The target was the X8 domain-containing protein of Artemisia annua.

Target sequence: MIIEQDKRWCVSRSQTPASKLQQVLDNVCARLDCKEILPGGSCYAPNNYINHGSYAIDLDYRVNNVCDASYATITNKDPSFETCVYP

Starting nanobody, numbered sequentially along the chain: QVQLVETGGGLVQAGGSLRLSCAASGNTFRLYTMGWYRQAPGKQRELVAAIMPWGSTYYADSVQGRFTISRDNAKNAVYLQMNSLTPEDTAVYFCNAYRYLSSDDVDGEEYWGQGTQVTVSS

Backbone model:
């Protein structure tokens, strides 16, 4: 039984290089639904590596419980912003 | 700056096929995520299909299995093969391109074509 107030997210570390974020995006979006970071999606803006990469990292965390500490970190602070709701 | 030009629209009977093409200017086409969007009269523009620089694809549920997006980086082109068309596919189809910049927190580039009309008659 999981208490809703204990929800956690996995997001990119601030220093994760763009090349790693590109690899993550390629891998995650080949397997999972990334429509929200495409134009018209609620998480598209801003269209940069850190925003889209963190969303993809969290998507994989939510679906597969994967959070690789070499480029990501677990947080209990909801990273959602504006129209963008992290899964 | 990138310019996108769509071609291949037209009138087709239900059950038929069309292939849309989008030609992009510039030498960095391989870095862009390319997409096809459509807008029918009185409706909001919707994502139809997208293809990432490395080949991953996305399709809207309404077109899954009937439409195929592909790209040719040597020709700076993206395509949408549309099969088993129905009148509900009638819309103006737009090509979109976006890319990231190398700095991971700087907003990237995004471009739209002017659109090509697809009309599917019953």
């Amino acid at each position: 039984m999981i208490i809703e107030q204990d929800k956690r997210w996995c997001v990119s570390r601030s220093q994760t290089p763009a090349s790693k974020l590109q690899q993550v995006l390629d891998n995650v979006c080949a397997r999972l639904d990334c429509k929200e970071i495409l134009p018209g999606g609620s998480c598209y803006a801003p269209n940069n590596y850190i925003n889209h990469g963190s969303y993809a990292i969290d998507l994989d965390y939510r679906v597969n419980n994967v959070c690789d500490a070499s480029y990501a970190t677990i947080t209990n602070k909801d990273p959602s912003f504006e129209t963008c709701v992290y899964p | 700056q990138v310019q996108l030009v769509e071609t291949g629209g037209g009138l087709v009977q239900a059950g038929g096929s069309l292939r849309l093409s989008c030609a992009a200017s510039g030498n960095t086409f391989r870095l862009y995520t390319m997409g096809w969007y459509r807008q029918a009269p009185g409706k909001q523009r919707e994502l139809v299909a997208a293809i990432m620089p490395w080949g991953s694809t996305y399709y809207a549920d309404s077109v899954q299995g009937r439409f195929t997006i592909s790209r040719d980086n040597a020709k700076n082109a993206v395509y949408l093969q549309m099969n088993s068309l129905t009148p509900e596919d009638t819309a103006v189809y737009f090509c979109n391109a976006y890319r990231y910049l190398s700095s991971d927190d700087v907003d990237g580039e995004e471009y739209w074509g002017q659109g090509t009309q697809v009309t599917v008659s019953s």

All structures and binding effects described here were computed, not measured.

## Candidate 1: G108L

G108, in the binder's CDR3, formed a backbone-to-backbone hydrogen bond with target N47. Predicted affinity for the G108L variant fell sharply. No reliable pose emerged, perhaps because the loop needed glycine's flexibility or lacked room for leucine.

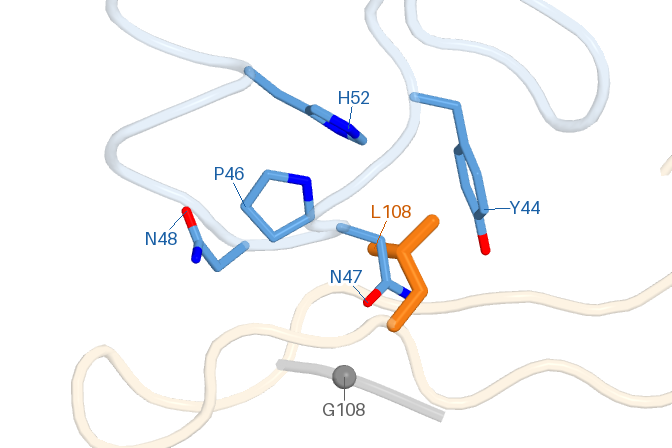
G108L laid onto the earlier design's pose near target P46, N47 and N48, with the old side chain gray, the new one orange and target residues blue. Here and below, any dashes link polar atoms that lie close in one sampled model; the discussion ignores those that don't recur across predictions.

## Candidate 2: Y100Q+L101W

In CDR3, Y100 lay against target L25, N47, N48, Y49 and H52 and hydrogen-bonded to H52, while L101 grazed Y49. The pair severely impaired modelled binding. The complex could not be placed reliably. Losing the well-surrounded tyrosine was the likelier cause, though neither edit was isolated.

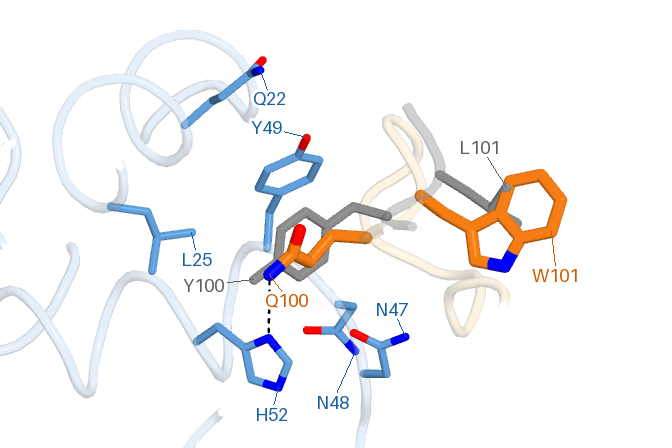
Y100Q+L101W near target L25, N47, Y49 and H52.

## Candidate 3: E110L

E110, in CDR3, rested on target Y44 and hydrogen-bonded to it. On the computed evidence, E110L was a gain for binding, and it entered the baseline. Leucine covered both Y44 and P39, whose rings probably suited a hydrocarbon better than a carboxylate. Backbone bonds to target Y49 and I50 also passed from binder D104 to S102 and S103.

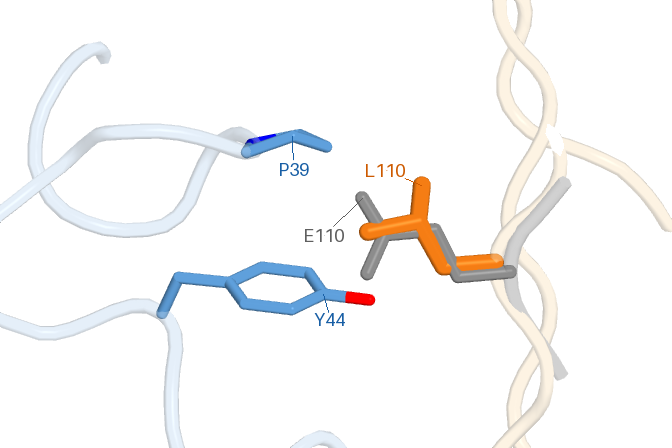
E110L beside target P39 and Y44.

## Candidate 4: Y98D+Y100F

CDR3's Y98 covered target L38, P39 and Y44, and Y100 occupied its site around H52. According to the prediction, Y98D+Y100F made the binder far worse at holding the target. No dependable pose remained. A charge beside nonpolar residues, the missing hydroxyl at position 100, or both could have been responsible.

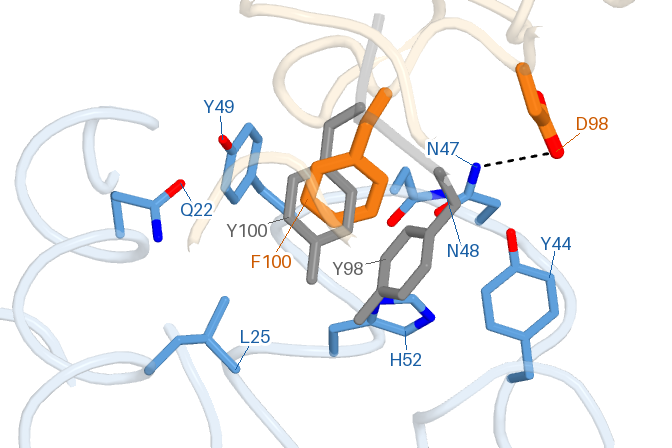
Y98D+Y100F near target L25, Y44, N47 and H52.

## Candidate 5: D104N

D104, in CDR3, leaned on target I50. Checked in silico, D104N left binding about level and was not retained. Asparagine kept the contact, suggesting that the charge mattered little.

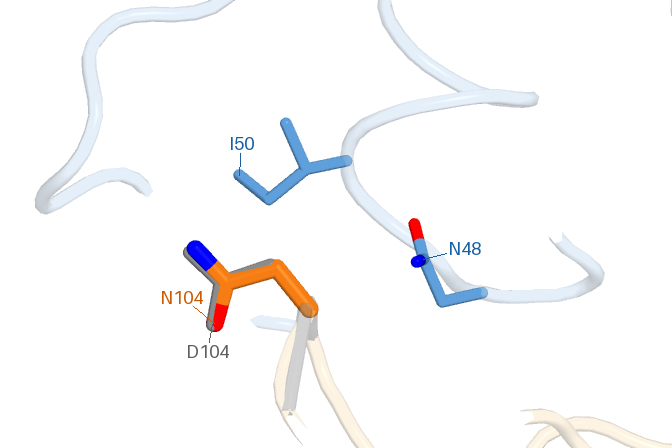
D104N near target N48 and I50.

## Candidate 6: N96L+D107T

Within CDR3, N96 brushed target P39 and D107 rested on P46. Predicted affinity for N96L+D107T dropped steeply. The variant had no credible pose. Such light contacts did not explain the loss, and either residue may instead have supported the loop's shape.

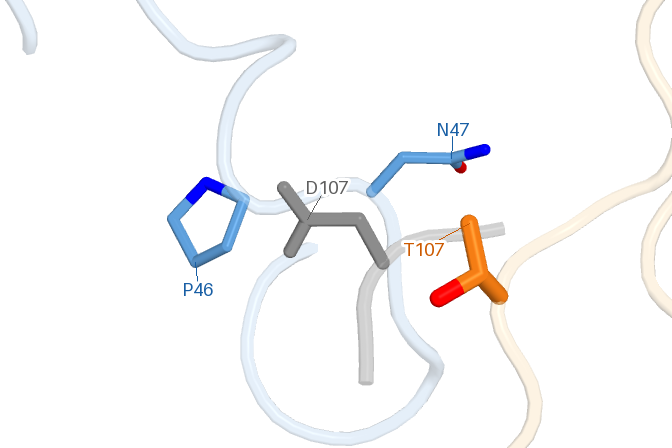
D107T near target P46 and N47.

## Candidate 7: M52F+S56A

In CDR2, M52 touched target C29, while S56 lay against D26 and A30 and hydrogen-bonded to the D26 backbone. The pair improved modelled binding and joined E110L in the baseline. F52 reached L38 as well as C29, and A56 kept the packing without serine's hydrogen bond. The ring plausibly filled a nonpolar space better, although the credit could not be divided.

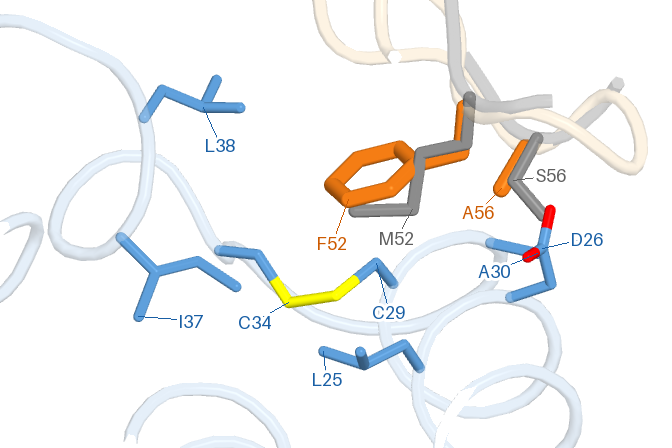
M52F+S56A near target D26, C29, A30 and L38.

## Candidate 8: A56I+R99N

Binder A56 sat against D26 and A30 on a target helix, and the backbone of CDR3's R99 bonded to target N47. In the calculation, A56I+R99N was a large loss for binding. I56 kept both neighbours, but N99 only skimmed N47, and binder W54 lost its contact with target Q23 and its bond to D26. Crowding at the helix or a loosened CDR3 may have contributed.

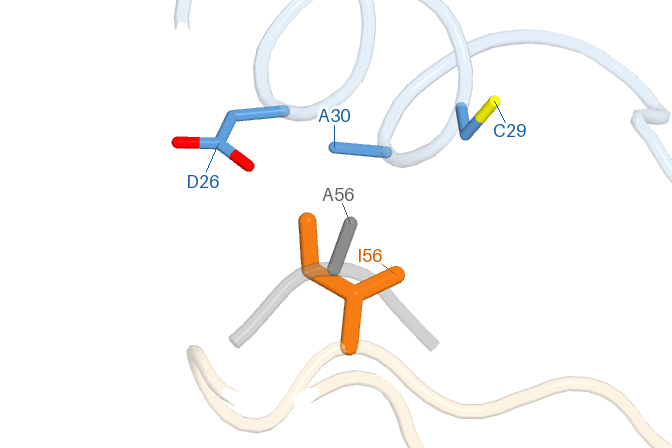
A56I beside target D26, C29 and A30.

## Candidate 9: Y58E+S103T

CDR2's Y58 lay on target K35 and L38, and CDR3's S103 made backbone bonds with Y49 and I50. The prediction made Y58E+S103T worse at holding the target. T103 preserved those bonds and added packing. E58 gained a hydrogen bond to the target's C34 backbone but came close to D33, so repulsion between acids was a plausible cost.

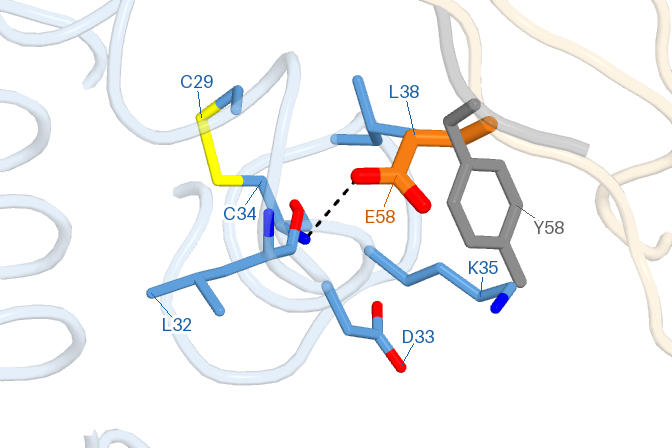
Y58E near target D33, C34, K35 and L38.

## Candidate 10: Y98V+L110E

Binder Y98 spanned target L38, P39, Y44 and H52, with L110 sharing P39 and Y44. In silico, Y98V+L110E looked like a major downgrade. Valine no longer reached L38 or H52, and glutamate regained its bond to Y44 but left P39. Both edits thinned the nonpolar cover, and L110E undid an earlier predicted gain.

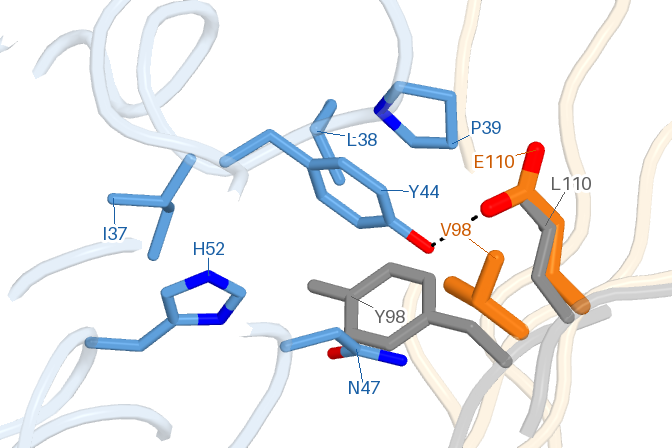
Y98V+L110E near target L38, P39, Y44 and H52.

## Candidate 11: N96E+Y100F

Binder N96 had only slight contact with target P39, whereas Y100 was enclosed by target residues and bonded to H52. Predicted affinity for N96E+Y100F was much lower. No trustworthy pose was found. Phenylalanine lacked the hydroxyl for that bond, but the new charge could equally have disturbed the loop.

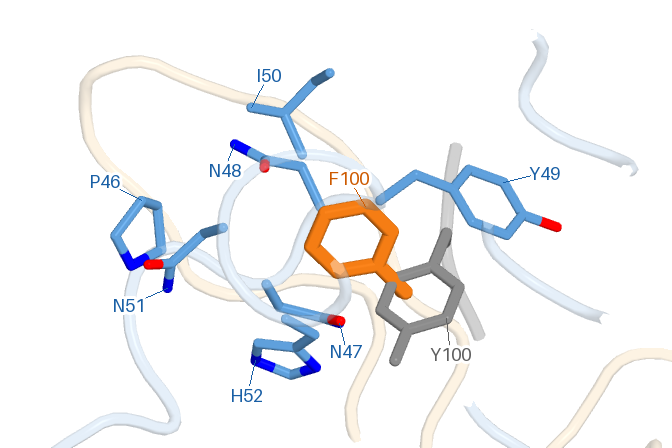
Y100F laid onto the earlier design's pose near target N47, N48, Y49 and H52.

## Candidate 12: A56Y+D104S

Binder A56 touched target D26 and A30, and D104 touched I50. Together the edits impaired computed binding. S104 kept its contact, while Y56 moved off D26 toward C29, bonding to its backbone. Binder W54 again lost its hold on Q23 and its bond to D26, hinting that bulk at position 56 displaced CDR2.

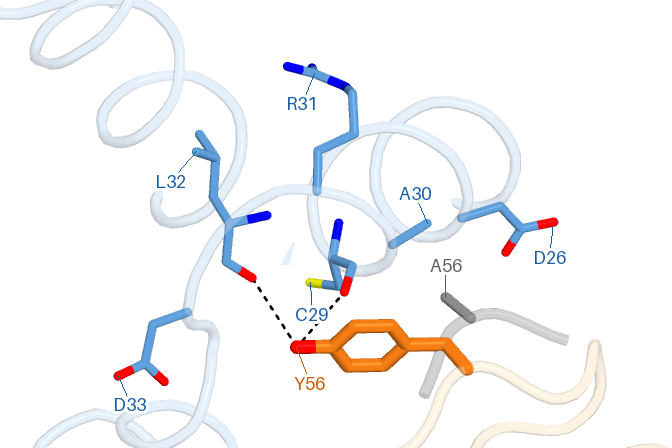
A56Y near target D26, C29 and A30.

## Candidate 13: T33P+F52V

T33, in CDR1, grazed target L38, and binder F52 bridged C29 and L38. As modelled, T33P+F52V was a heavy loss for binding. P33 met L38, but V52 made no lasting contact, and binder L47 and A50 both lost L38. Valine was probably too short, though proline may also have distorted the backbone.

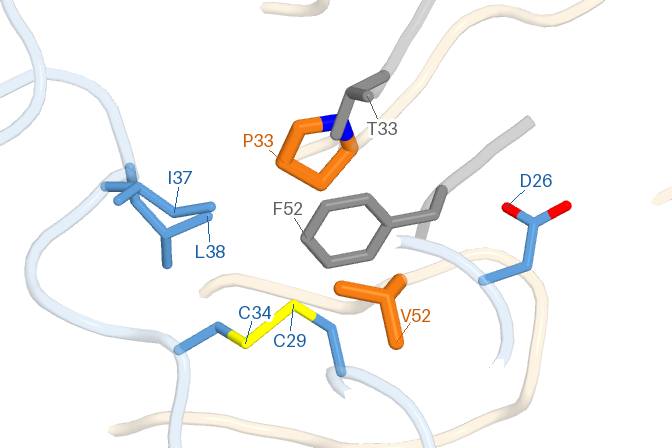
T33P+F52V near target C29, I37 and L38.

## Candidate 14: Y100F+D107E

Binder Y100 held its hydrogen bond to target H52, while D107 lightly touched P46 and N47. According to the prediction, Y100F+D107E left the binder much less able to hold the target. The pose was again uncertain. This recurrence implicated the tyrosine hydroxyl, although Y100F had never appeared alone.

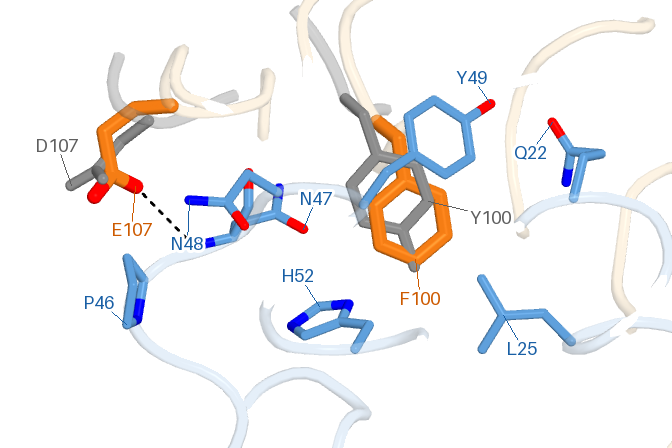
Y100F+D107E near target P46, N47, Y49 and H52.

## Candidate 15: D104N+L110P

Binder D104 rested on target I50, and L110 on P39 and Y44. Evaluated in silico, D104N+L110P was a substantial downgrade. P110 retained both neighbours, and N104 traded I50 for a backbone bond to N48. Since D104N had been neutral on an earlier baseline, proline's backbone constraint was the likelier cause.

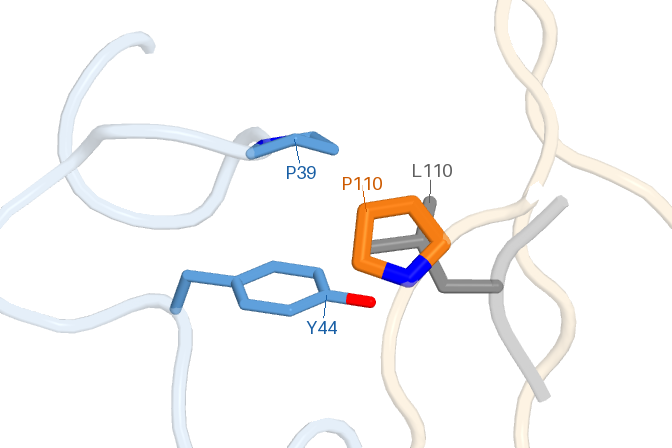
L110P beside target P39 and Y44.

## Candidate 16: A50G+G108Q

CDR2's A50 touched target L38, and binder G108 paired with the target's N47 backbone. Predicted affinity for A50G+G108Q declined greatly. Neither new residue kept a stable contact, and binder Y98 also lost L38. The result fitted a need for glycine at 108, but removing the methyl at 50 may have mattered too.

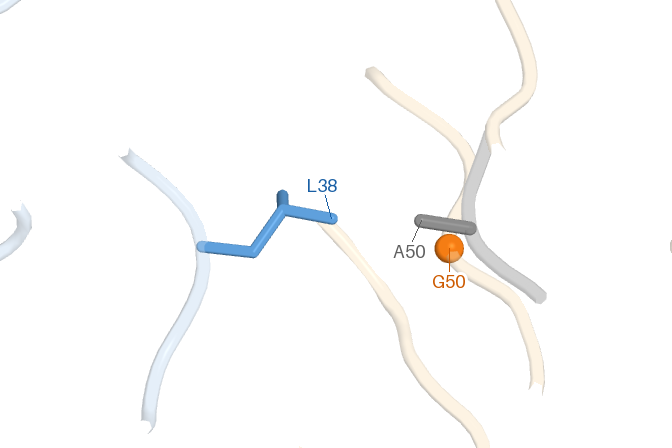
A50G near target L38.

## Candidate 17: D107S

Binder D107 sat at the fringe of target P46 and N47. D107S impaired modelled binding. Serine touched both just as lightly, so the local contacts offered no explanation. Binder W54 and A56 lost some contacts with the target helix, possibly reflecting a shifted pose.

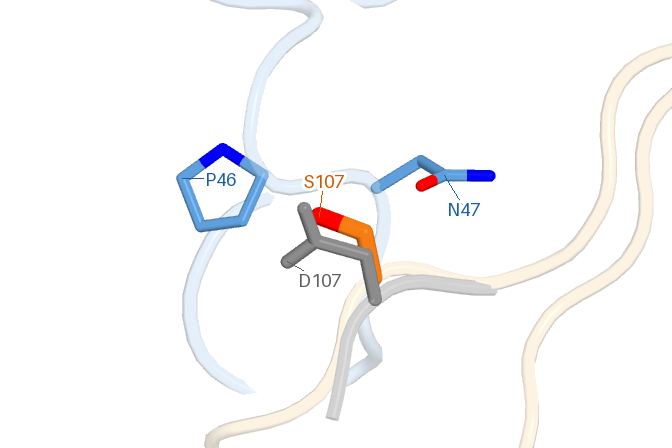
D107S near target P46 and N47.

## Candidate 18: Y100L

Binder Y100 reached target L25, N47, N48, Y49 and H52, hydrogen-bonding to the last. By computation, Y100L was a large loss for binding. Leucine kept most neighbours but lost L25 and the hydrogen bond. This single edit suggested that the site needed tyrosine's reach and polar tip, beyond mere hydrophobicity.

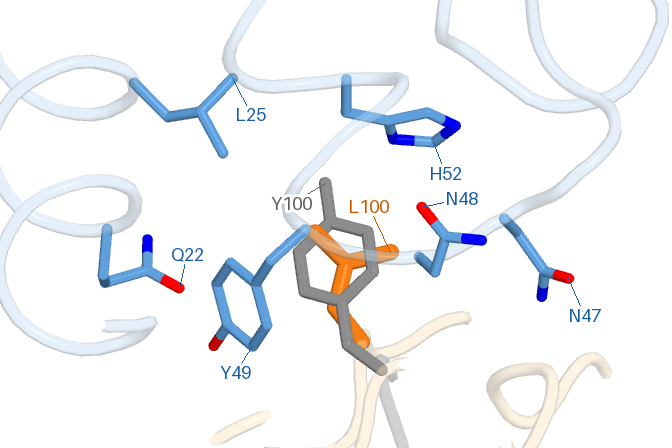
Y100L near target L25, N47, Y49 and H52.

## Candidate 19: W54L+V106D

CDR2's W54 lay along target Q22, Q23 and D26, with a backbone bond to D26, and CDR3's V106 brushed N47 and N48. The prediction made W54L+V106D better at holding the target, and it became the baseline. L54 kept tryptophan's contacts, and D106 settled on P46. Binder A56 gained contact with C29 and a backbone bond to D26, and D105 gained one to N48, while S103 lost its bond to Y49 and D104 left I50. Both loops may have seated better, but neither edit was tested separately.

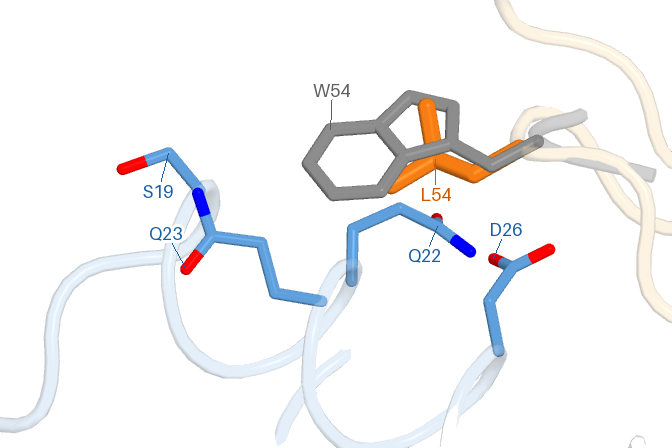
W54L beside target Q22, Q23 and D26.

## The resulting design

The best design overall carried M52F+W54L+S56A+V106D+E110L. It was predicted to bind far better than the starting nanobody, with a confidently modelled interface.

Final sequence: QVQLVETGGGLVQAGGSLRLSCAASGNTFRLYTMGWYRQAPGKQRELVAAIFPLGATYYADSVQGRFTISRDNAKNAVYLQMNSLTPEDTAVYFCNAYRYLSSDDDDGELYWGQGTQVTVSS

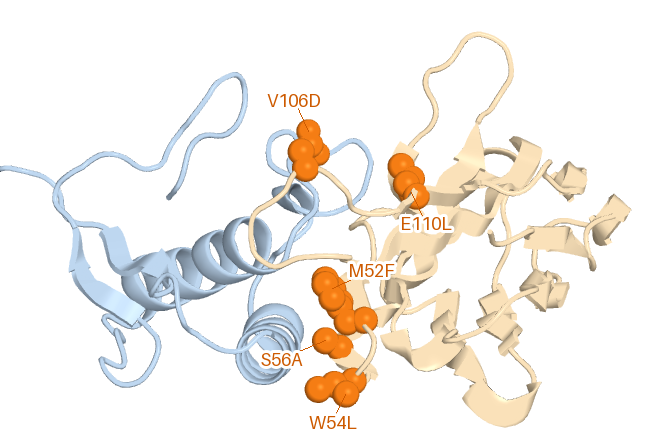
The final complex, with the target pale blue, the binder pale orange and side chains that differ from the start as orange spheres.

## What the target favored

The predictions favored tyrosine at binder position 100, reaching target L25 and hydrogen-bonding to H52. Every candidate that replaced it fared far worse. They also favored nonpolar cover over target L38, P39 and Y44, supplied by Y98 and L110 and supported by Y37, L47, A50 and Y58.

Along the target helix from Q22 to A30, the preferred arrangement was phenylalanine at 52, leucine at 54 and a small residue at 56, though these preferences came from paired edits. CDR3 held target N47 to I50 largely through backbone bonds, and did best with glycine at 108 and aspartate at 107. Position 104 tolerated asparagine, and aspartate at 106 accompanied a gain.

The predictions argued against shrinking binder residues 52, 98 or 100, enlarging 56 or 108, placing glutamate or proline at 110, and bringing an acid at 58 close to target D33.